Engineer: The target is a fumarylacetoacetase-like C-terminal domain-containing protein from Alphaproteobacteria: MGREPGEFPLLFTRFANSQVGHNEPMLAPKESEKFDYEGELALIIGKSGKRICENKAMNYIAGYSCYNDGSVRDWQRHTSQFTAGKNFTGTGGFGPWMVSSDEINDPSELQIETRLNGTVMQSAPISDLVFNVPKLIAYISTFTELEPGDVIITGTTGGVGAARNPPVWMKAGDTVEVEISNIGTLVNPIHNAN

The starting binder is a nanobody: QVQLVESGGGLVQPGGSLRLSCAASRSISSLYYMGWYRQAPGKERESVASHFDDGKIYYADSVKGRFTISRDNAKNTVYLQMNSLKPEDTAVYYCTTYDTKTRQNSWGQGTQVTVSS

A model of the two together, with the target as the first chain:
């Protein structure tokens, strides 16, 4: 029923075709009405490394962007693996651009806000992450070598549609935004998937 | 809030054409996008076409090649040229926009398109 936070971050992969950029439609799948938003900070890796210490982790980041980890909630829970619910074509958003890491001293000080049709749905500081940016880099680089261009999506905050009463879902005709202070605003209208 | 007024709907035979217009109450050059959606009785609202402020255009696969969206900023109007109409195109067509500066999503009242012999 309720899920306790684990000692370790829950990780899954998003395929390249599962996302679109800024000023592109995110696609609501015809197979589900439970299409949900998740505003997240994206880290773009700029330097190769493995087994990276937390206190050096920030040196490996080229820049930051916004991400919407759009999720098909019933498909996400068909098994213990989230792959299906996190990888429908065009269900994620990534952009609007990368802000260089030398322009952001400490990403934990940034604010993230997700809006649906202009209504604030998620609002929190990045410091609310259960596993902060250094911890994520250290953990992930232990089992795989990070390389320039790799993207780590750091996790969402409270206020996802599935957790609301009544639940809120994105549908064709909606507009969703993810804004992170000092980065910009990712904007996507919702279209039906073909 | 932007006011949107659709016009140009009507009854047309299969294979015919209609041109929908959506007039905005203020300049559309500053709006993030203008779009057309449709809803047939008993069905979900579906996307038809979108025209973004950077010039990108997207069409639903079901209308690609038959419908053309265009934008006339001087007249604050978006058009949907609908050719080779099919009975499946029968729906109420809605114009919509989103203004990122005011965070306002606006919809027109809709215009009926009926394709029937």
């Amino acid at each position: 029923m309720g899920r306790e936070p684990g000692e370790f971050p829950l990780l899954f992969t998003r395929f390249a075709n599962s996302q679109v950029g800024h000023n592109e439609p995110m696609l609501a799948p015809k197979e589900s009405e439970k299409f949900d938003y998740e505003g997240e900070l994206a880290l773009i890796i700029g330097k190769s490394g493995k087994r990276i210490c937390e206190n050096k982790a920030m040196n490996y980041i080229a820049g930051y962007s916004c991400y919407n980890d759009g999720s098909v909630r019933d498909w996400q829970r068909h098994t213990s693996q989230f792959t299906a619910g996190k990888n429908f074509t065009g269900t994620g958003g990534f952009g609007p651009w990368m802000v260089s890491s030398d322009e952001i001293n400490d990403p934990s000080e940034l604010q993230i806000e997700t809006r649906l049709n202009g209504t604030v749905m998620q609002s929190a500081p990045i410091s609310d992450l259960v596993f902060n940016v250094p911890k994520l880099i250290a953990y992930i680089s232990t089992f795989t070598e990070l390389e320039p261009g790799d993207v780590i999506i750091t996790g969402t905050t409270g206020g996802v549609g599935a957790a609301r009463n009544p639940p809120v879902w994105m549908k064709a005709g909606d507009t969703v935004e993810v804004e992170i202070s000092n980065i910009g605003t990712l904007v996507n209208p919702i279209h039906n998937a073909n | 809030q932007v006011q949107l007024v659709e016009s140009g709907g009507g009854l047309v035979q299969p294979g015919g054409s209609l041109r929908l217009s959506c007039a905005a109450s203020r300049s559309i050059s500053s709006l993030y996008y203008m779009g057309w959606y449709r809803q047939a009785p008993g069905k979900e609202r579906e996307s038809v076409a979108s025209h973004f402020d950077d010039g990108k255009i997207y069409y639903a696969d079901s209308v690609k090649g038959r419908f053309t969206i265009s934008r006339d900023n001087a007249k604050n109007t978006v058009y949907l040229q609908m050719n080779s109409l099919k009975p499946e195109d029968t729906a109420v067509y809605y114009c919509t926009t989103y203004d990122t500066k005011t965070r306002q999503n606006s919809w027109g009242q809709g215009t009926q398109v009926t394709v029937s012999s």

How does it sit?

Analyst: All structures and outcomes here are computed, not measured. Numbering is sequential along each chain. CDR1 and CDR2 cover target Asn23 to Pro25 and Val187 to His191, while CDR3 reaches target Glu113, Asn117 and Glu177. The framework also participates, around target Gly173 and Asn192.

Engineer: Binder Tyr32 hydrogen-bonds to target Asn23 and the Val187 backbone, and binder Tyr33 to target Thr175. What about Tyr32 to Phe with Tyr33 to Arg?

Analyst: That candidate comes out far behind in the prediction, with no reliable placement. Both hydroxyls go and a charge arrives, so the cause is unresolved.

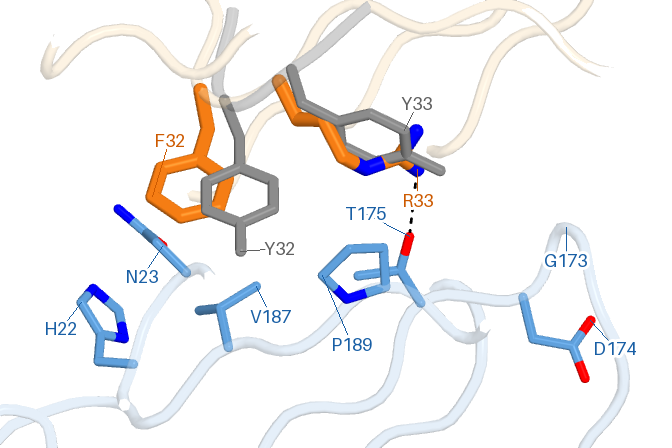
Tyr32 to Phe and Tyr33 to Arg near target Asn23, Thr175 and Val187, with old side chains gray, new ones orange and target residues blue. Each close-up shows one of several predicted models, with close polar atoms joined by dashes; only those that persist from model to model count as bonds in the text.

Engineer: Binder Phe52 rests against target Asn23 and Pro189, and binder Asn105 hydrogen-bonds to target Asn117. How do Phe52 to Tyr and Asn105 to Tyr fare together?

Analyst: They underperform badly in silico, leaving the binding mode uncertain. Either larger side chain might crowd the interface.

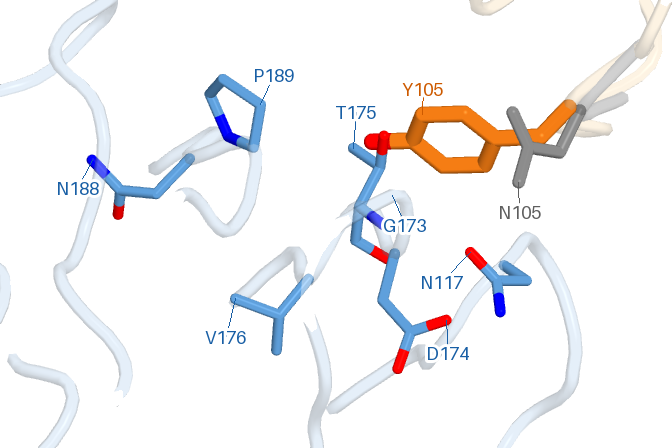
Asn105 to Tyr, overlaid on the earlier pose near target Asn117 and Thr175.

Engineer: Binder Arg103 forms a salt bridge with target Glu113, beside target Arg115. What if Arg103 to Asp accompanies Asn105 to Gln?

Analyst: The modelled interface deteriorates sharply, and no convincing pose emerges. Aspartate may be repelled by target Glu113, though this pair cannot isolate that.

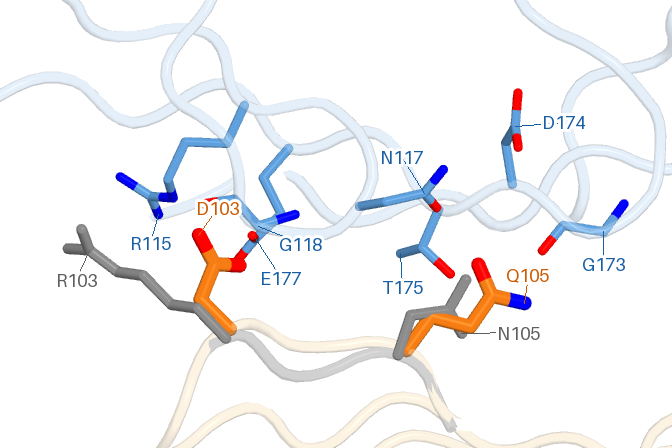
Arg103 to Asp and Asn105 to Gln, overlaid on the earlier pose near target Arg115, Asn117 and Thr175.

Engineer: Binder Thr100 touches target Val187. What does Thr100 to Arg do?

Analyst: It is predicted to be neutral, so the starting design remains the incumbent. Arginine finds no lasting partner. Binder Asp53 gains a hydrogen bond to target Asn23 while binder Tyr32 and Tyr98 lose theirs to the target backbone, perhaps an even trade.

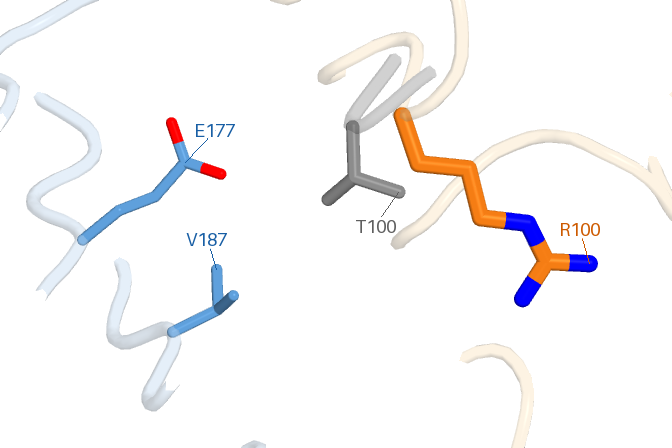
Thr100 to Arg near target Glu177 and Val187.

Engineer: And Asn105 to Gln alone, changing the partner of target Asn117?

Analyst: It comes out ahead in the prediction and becomes the incumbent. Gln105 hydrogen-bonds to target Thr175 instead, plausibly thanks to its extra methylene. This points to Asp103 as the problem in the earlier pair.

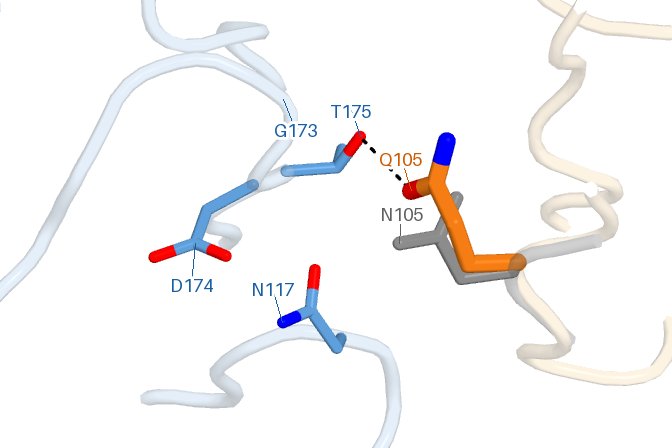
Asn105 to Gln near target Asn117 and Thr175.

Engineer: Binder Tyr98 lies across target Asn117 and Thr175, hydrogen-bonding to Glu177 and the Gly118 backbone. What about Tyr98 to Asn, plus Tyr32 to Ala at the contact with target Val187?

Analyst: The pair is predicted to be strongly deleterious, with no dependable docking. Losing two rings probably removes too much packing surface.

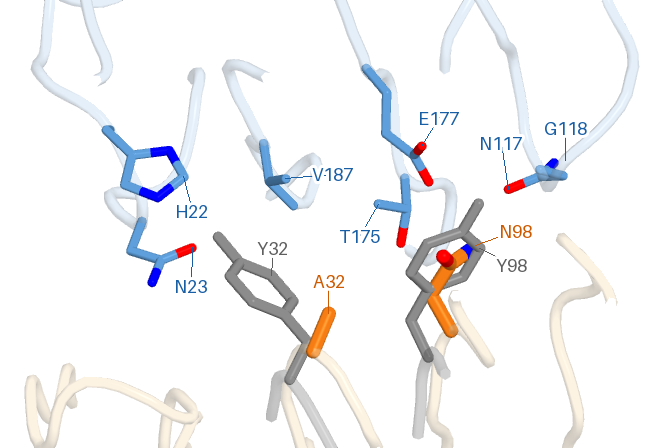
Tyr98 to Asn and Tyr32 to Ala near target Asn23, Asn117, Glu177 and Val187.

Engineer: Binder Asp54 hydrogen-bonds to target Asn23. How does Asp54 to Asn compare?

Analyst: It outperforms the incumbent in silico and is carried forward. Asn54 keeps that bond and binder Lys56 gains a salt bridge to target Glu24, though binder Tyr32 loses its bond to Asn23. Removing a negative charge near Glu24 may help.

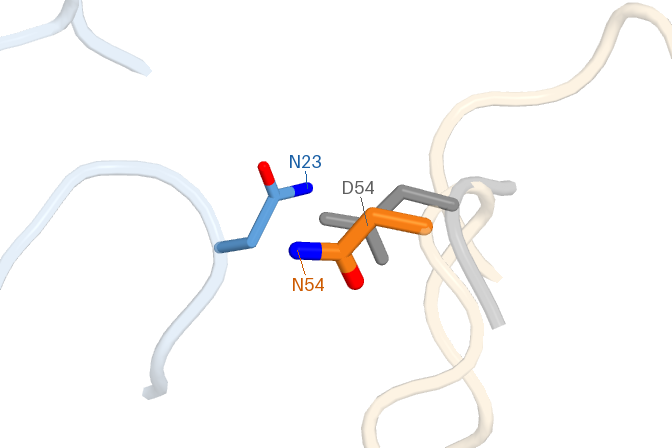
Asp54 to Asn beside target Asn23.

Engineer: What about Tyr98 to Pro, replacing the ring over target Asn117 and Glu177?

Analyst: The candidate falls far behind in the prediction. The binder sits differently, and proline makes no consistent target contact. It lacks tyrosine's reach and hydroxyl, and may also reshape CDR3.

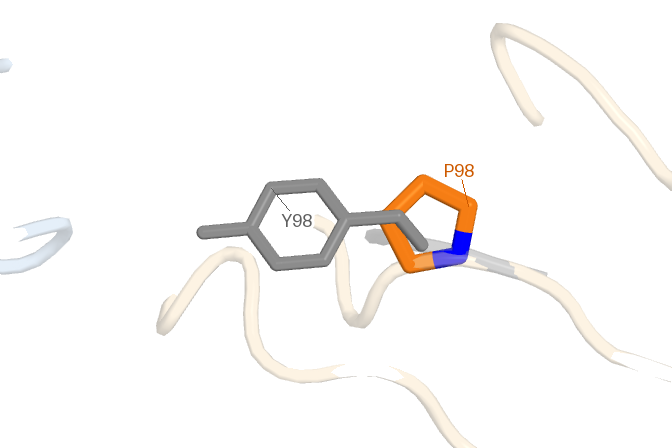
Tyr98 to Pro, with the old binder overlaid on the new pose.

Engineer: Binder Phe52 now touches target Asn23, Glu24, Pro25 and Pro189. What happens with Phe52 to Trp?

Analyst: The modelled interface deteriorates greatly. Tryptophan touches the same residues, but binder Asn54 loses its hold on target Asn23. The larger ring may displace its neighbour.

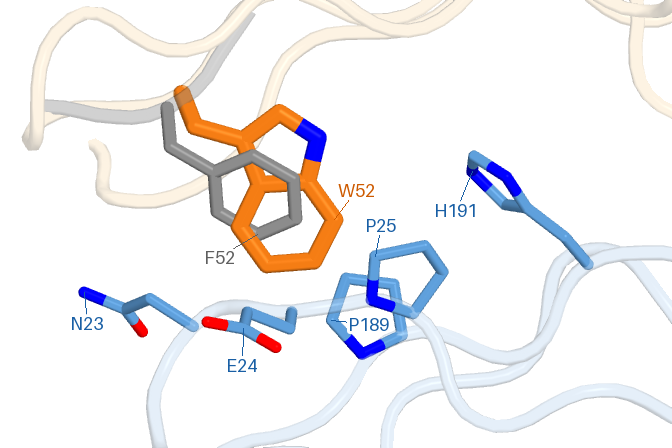
Phe52 to Trp among target Asn23, Glu24, Pro25 and Pro189.

Engineer: Binder Ser50 hydrogen-bonds to target His191. How about Ser50 to Arg?

Analyst: It underperforms severely in silico and cannot be placed with confidence. A long, charged side chain probably lacks room there.

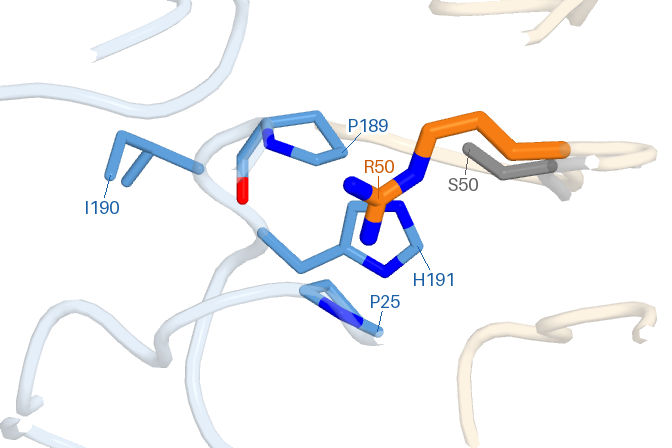
Ser50 to Arg, overlaid on the earlier pose near target Pro189 and His191.

Engineer: Binder Tyr59 has no regular target partner, while Arg103 now pairs with target Glu113 and Glu179. What do Tyr59 to Asp and Arg103 to Pro give?

Analyst: Together they are predicted to be highly deleterious, without a trustworthy pose. Proline cannot make those salt bridges, but Asp59 could also disturb the nanobody itself.

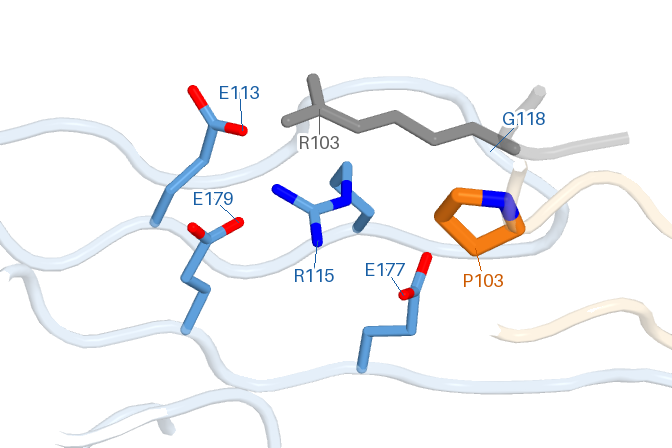
Arg103 to Pro, overlaid on the earlier pose near target Glu113, Arg115 and Glu179.

Engineer: And Arg103 to Ser alone, facing those same glutamates?

Analyst: It comes out well behind in the prediction, with no settled binding mode. This isolates Arg103, whose reach and charge apparently outweigh any repulsion from target Arg115.

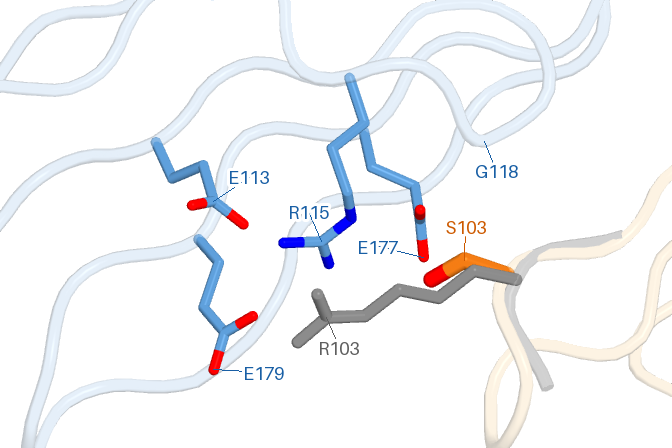
Arg103 to Ser near target Glu113, Arg115 and Glu179.

Engineer: Binder Gln105 hydrogen-bonds to target Thr175. What follows from Gln105 to Lys?

Analyst: The modelled interface deteriorates steeply, and the placement becomes uncertain. Lysine cannot accept a hydrogen bond as an amide can, and its charge may be costly to bury.

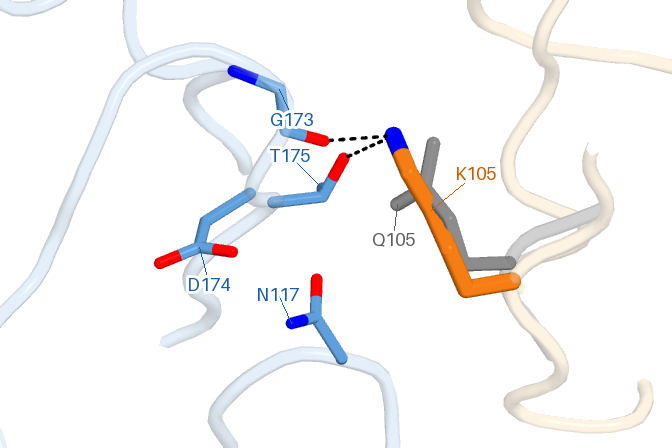
Gln105 to Lys near target Asn117, Asp174 and Thr175.

Engineer: Binder Tyr58 leans on target Glu24 and Pro25. How does Tyr58 to Asn fare?

Analyst: It underperforms by a wide margin in silico, yielding no credible pose. A small amide probably cannot cover the proline as a ring does.

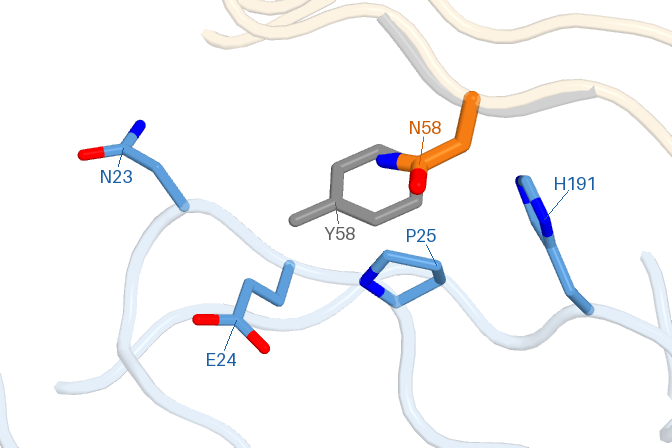
Tyr58 to Asn, overlaid on the earlier pose near target Glu24 and Pro25.

Engineer: Binder Tyr32 touches target His22 and Asn23 and bonds to the Val187 backbone, while binder Ser50 bonds to target His191. What about Tyr32 to Phe with Ser50 to Val?

Analyst: The modelled interface improves, and both mutations are kept. The two hydrogen bonds go, as does binder Lys56's salt bridge, but Phe32 retains the ring's contacts, and binder Val50 and Tyr37 now press against target His191. Nonpolar packing may compensate, though neither mutation can take sole credit. Since Phe32 is tolerated here, Arg33 looks the likelier culprit in the first candidate.

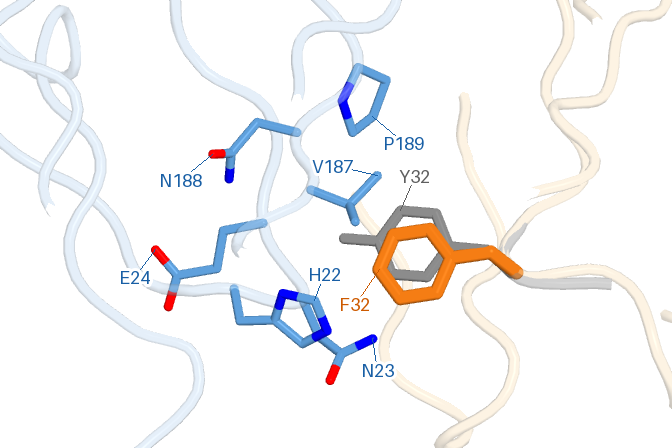
Tyr32 to Phe near target His22, Asn23 and Val187.

Engineer: Which design is best overall?

Analyst: The one combining Tyr32 to Phe, Ser50 to Val, Asp54 to Asn and Asn105 to Gln. It comes out far ahead of the start in the prediction, with a confidently modelled interface: QVQLVESGGGLVQPGGSLRLSCAASRSISSLFYMGWYRQAPGKERESVAVHFDNGKIYYADSVKGRFTISRDNAKNTVYLQMNSLKPEDTAVYYCTTYDTKTRQQSWGQGTQVTVSS

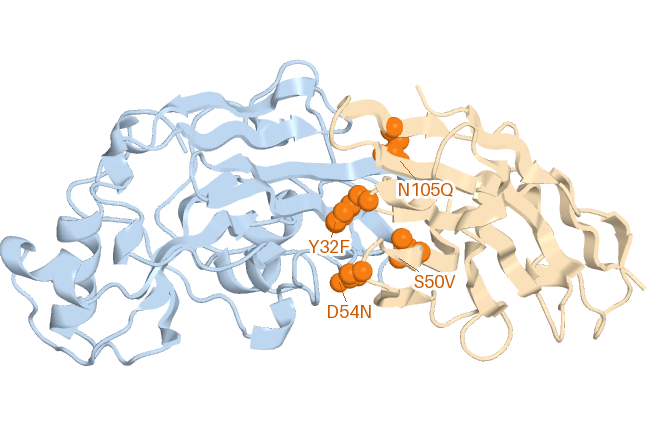
The final complex, with the target pale blue, the binder pale orange and side chains that differ from the start as orange spheres.

Engineer: What does this target want from a binder?

Analyst: The predictions favor aromatic packing: binder Phe32 against target His22 and Val187, binder Phe52 and Tyr58 over target Glu24 and Pro25, and binder Tyr33 and Tyr98 hydrogen-bonding to target Thr175 and Glu177 respectively. Framework Tyr37, Ser47 and Asp61 hold the target's Ile190 to Asn194 stretch, though no mutation tests them.

They also favor binder Arg103 facing target Glu113, neutral amides at binder positions 54 and 105 for target Asn23 and Thr175, and a small residue at binder position 50 beside target His191. They disfavor removing Tyr58, Tyr98 or Arg103, enlarging Phe52, and putting long, positive side chains at 50 or 105.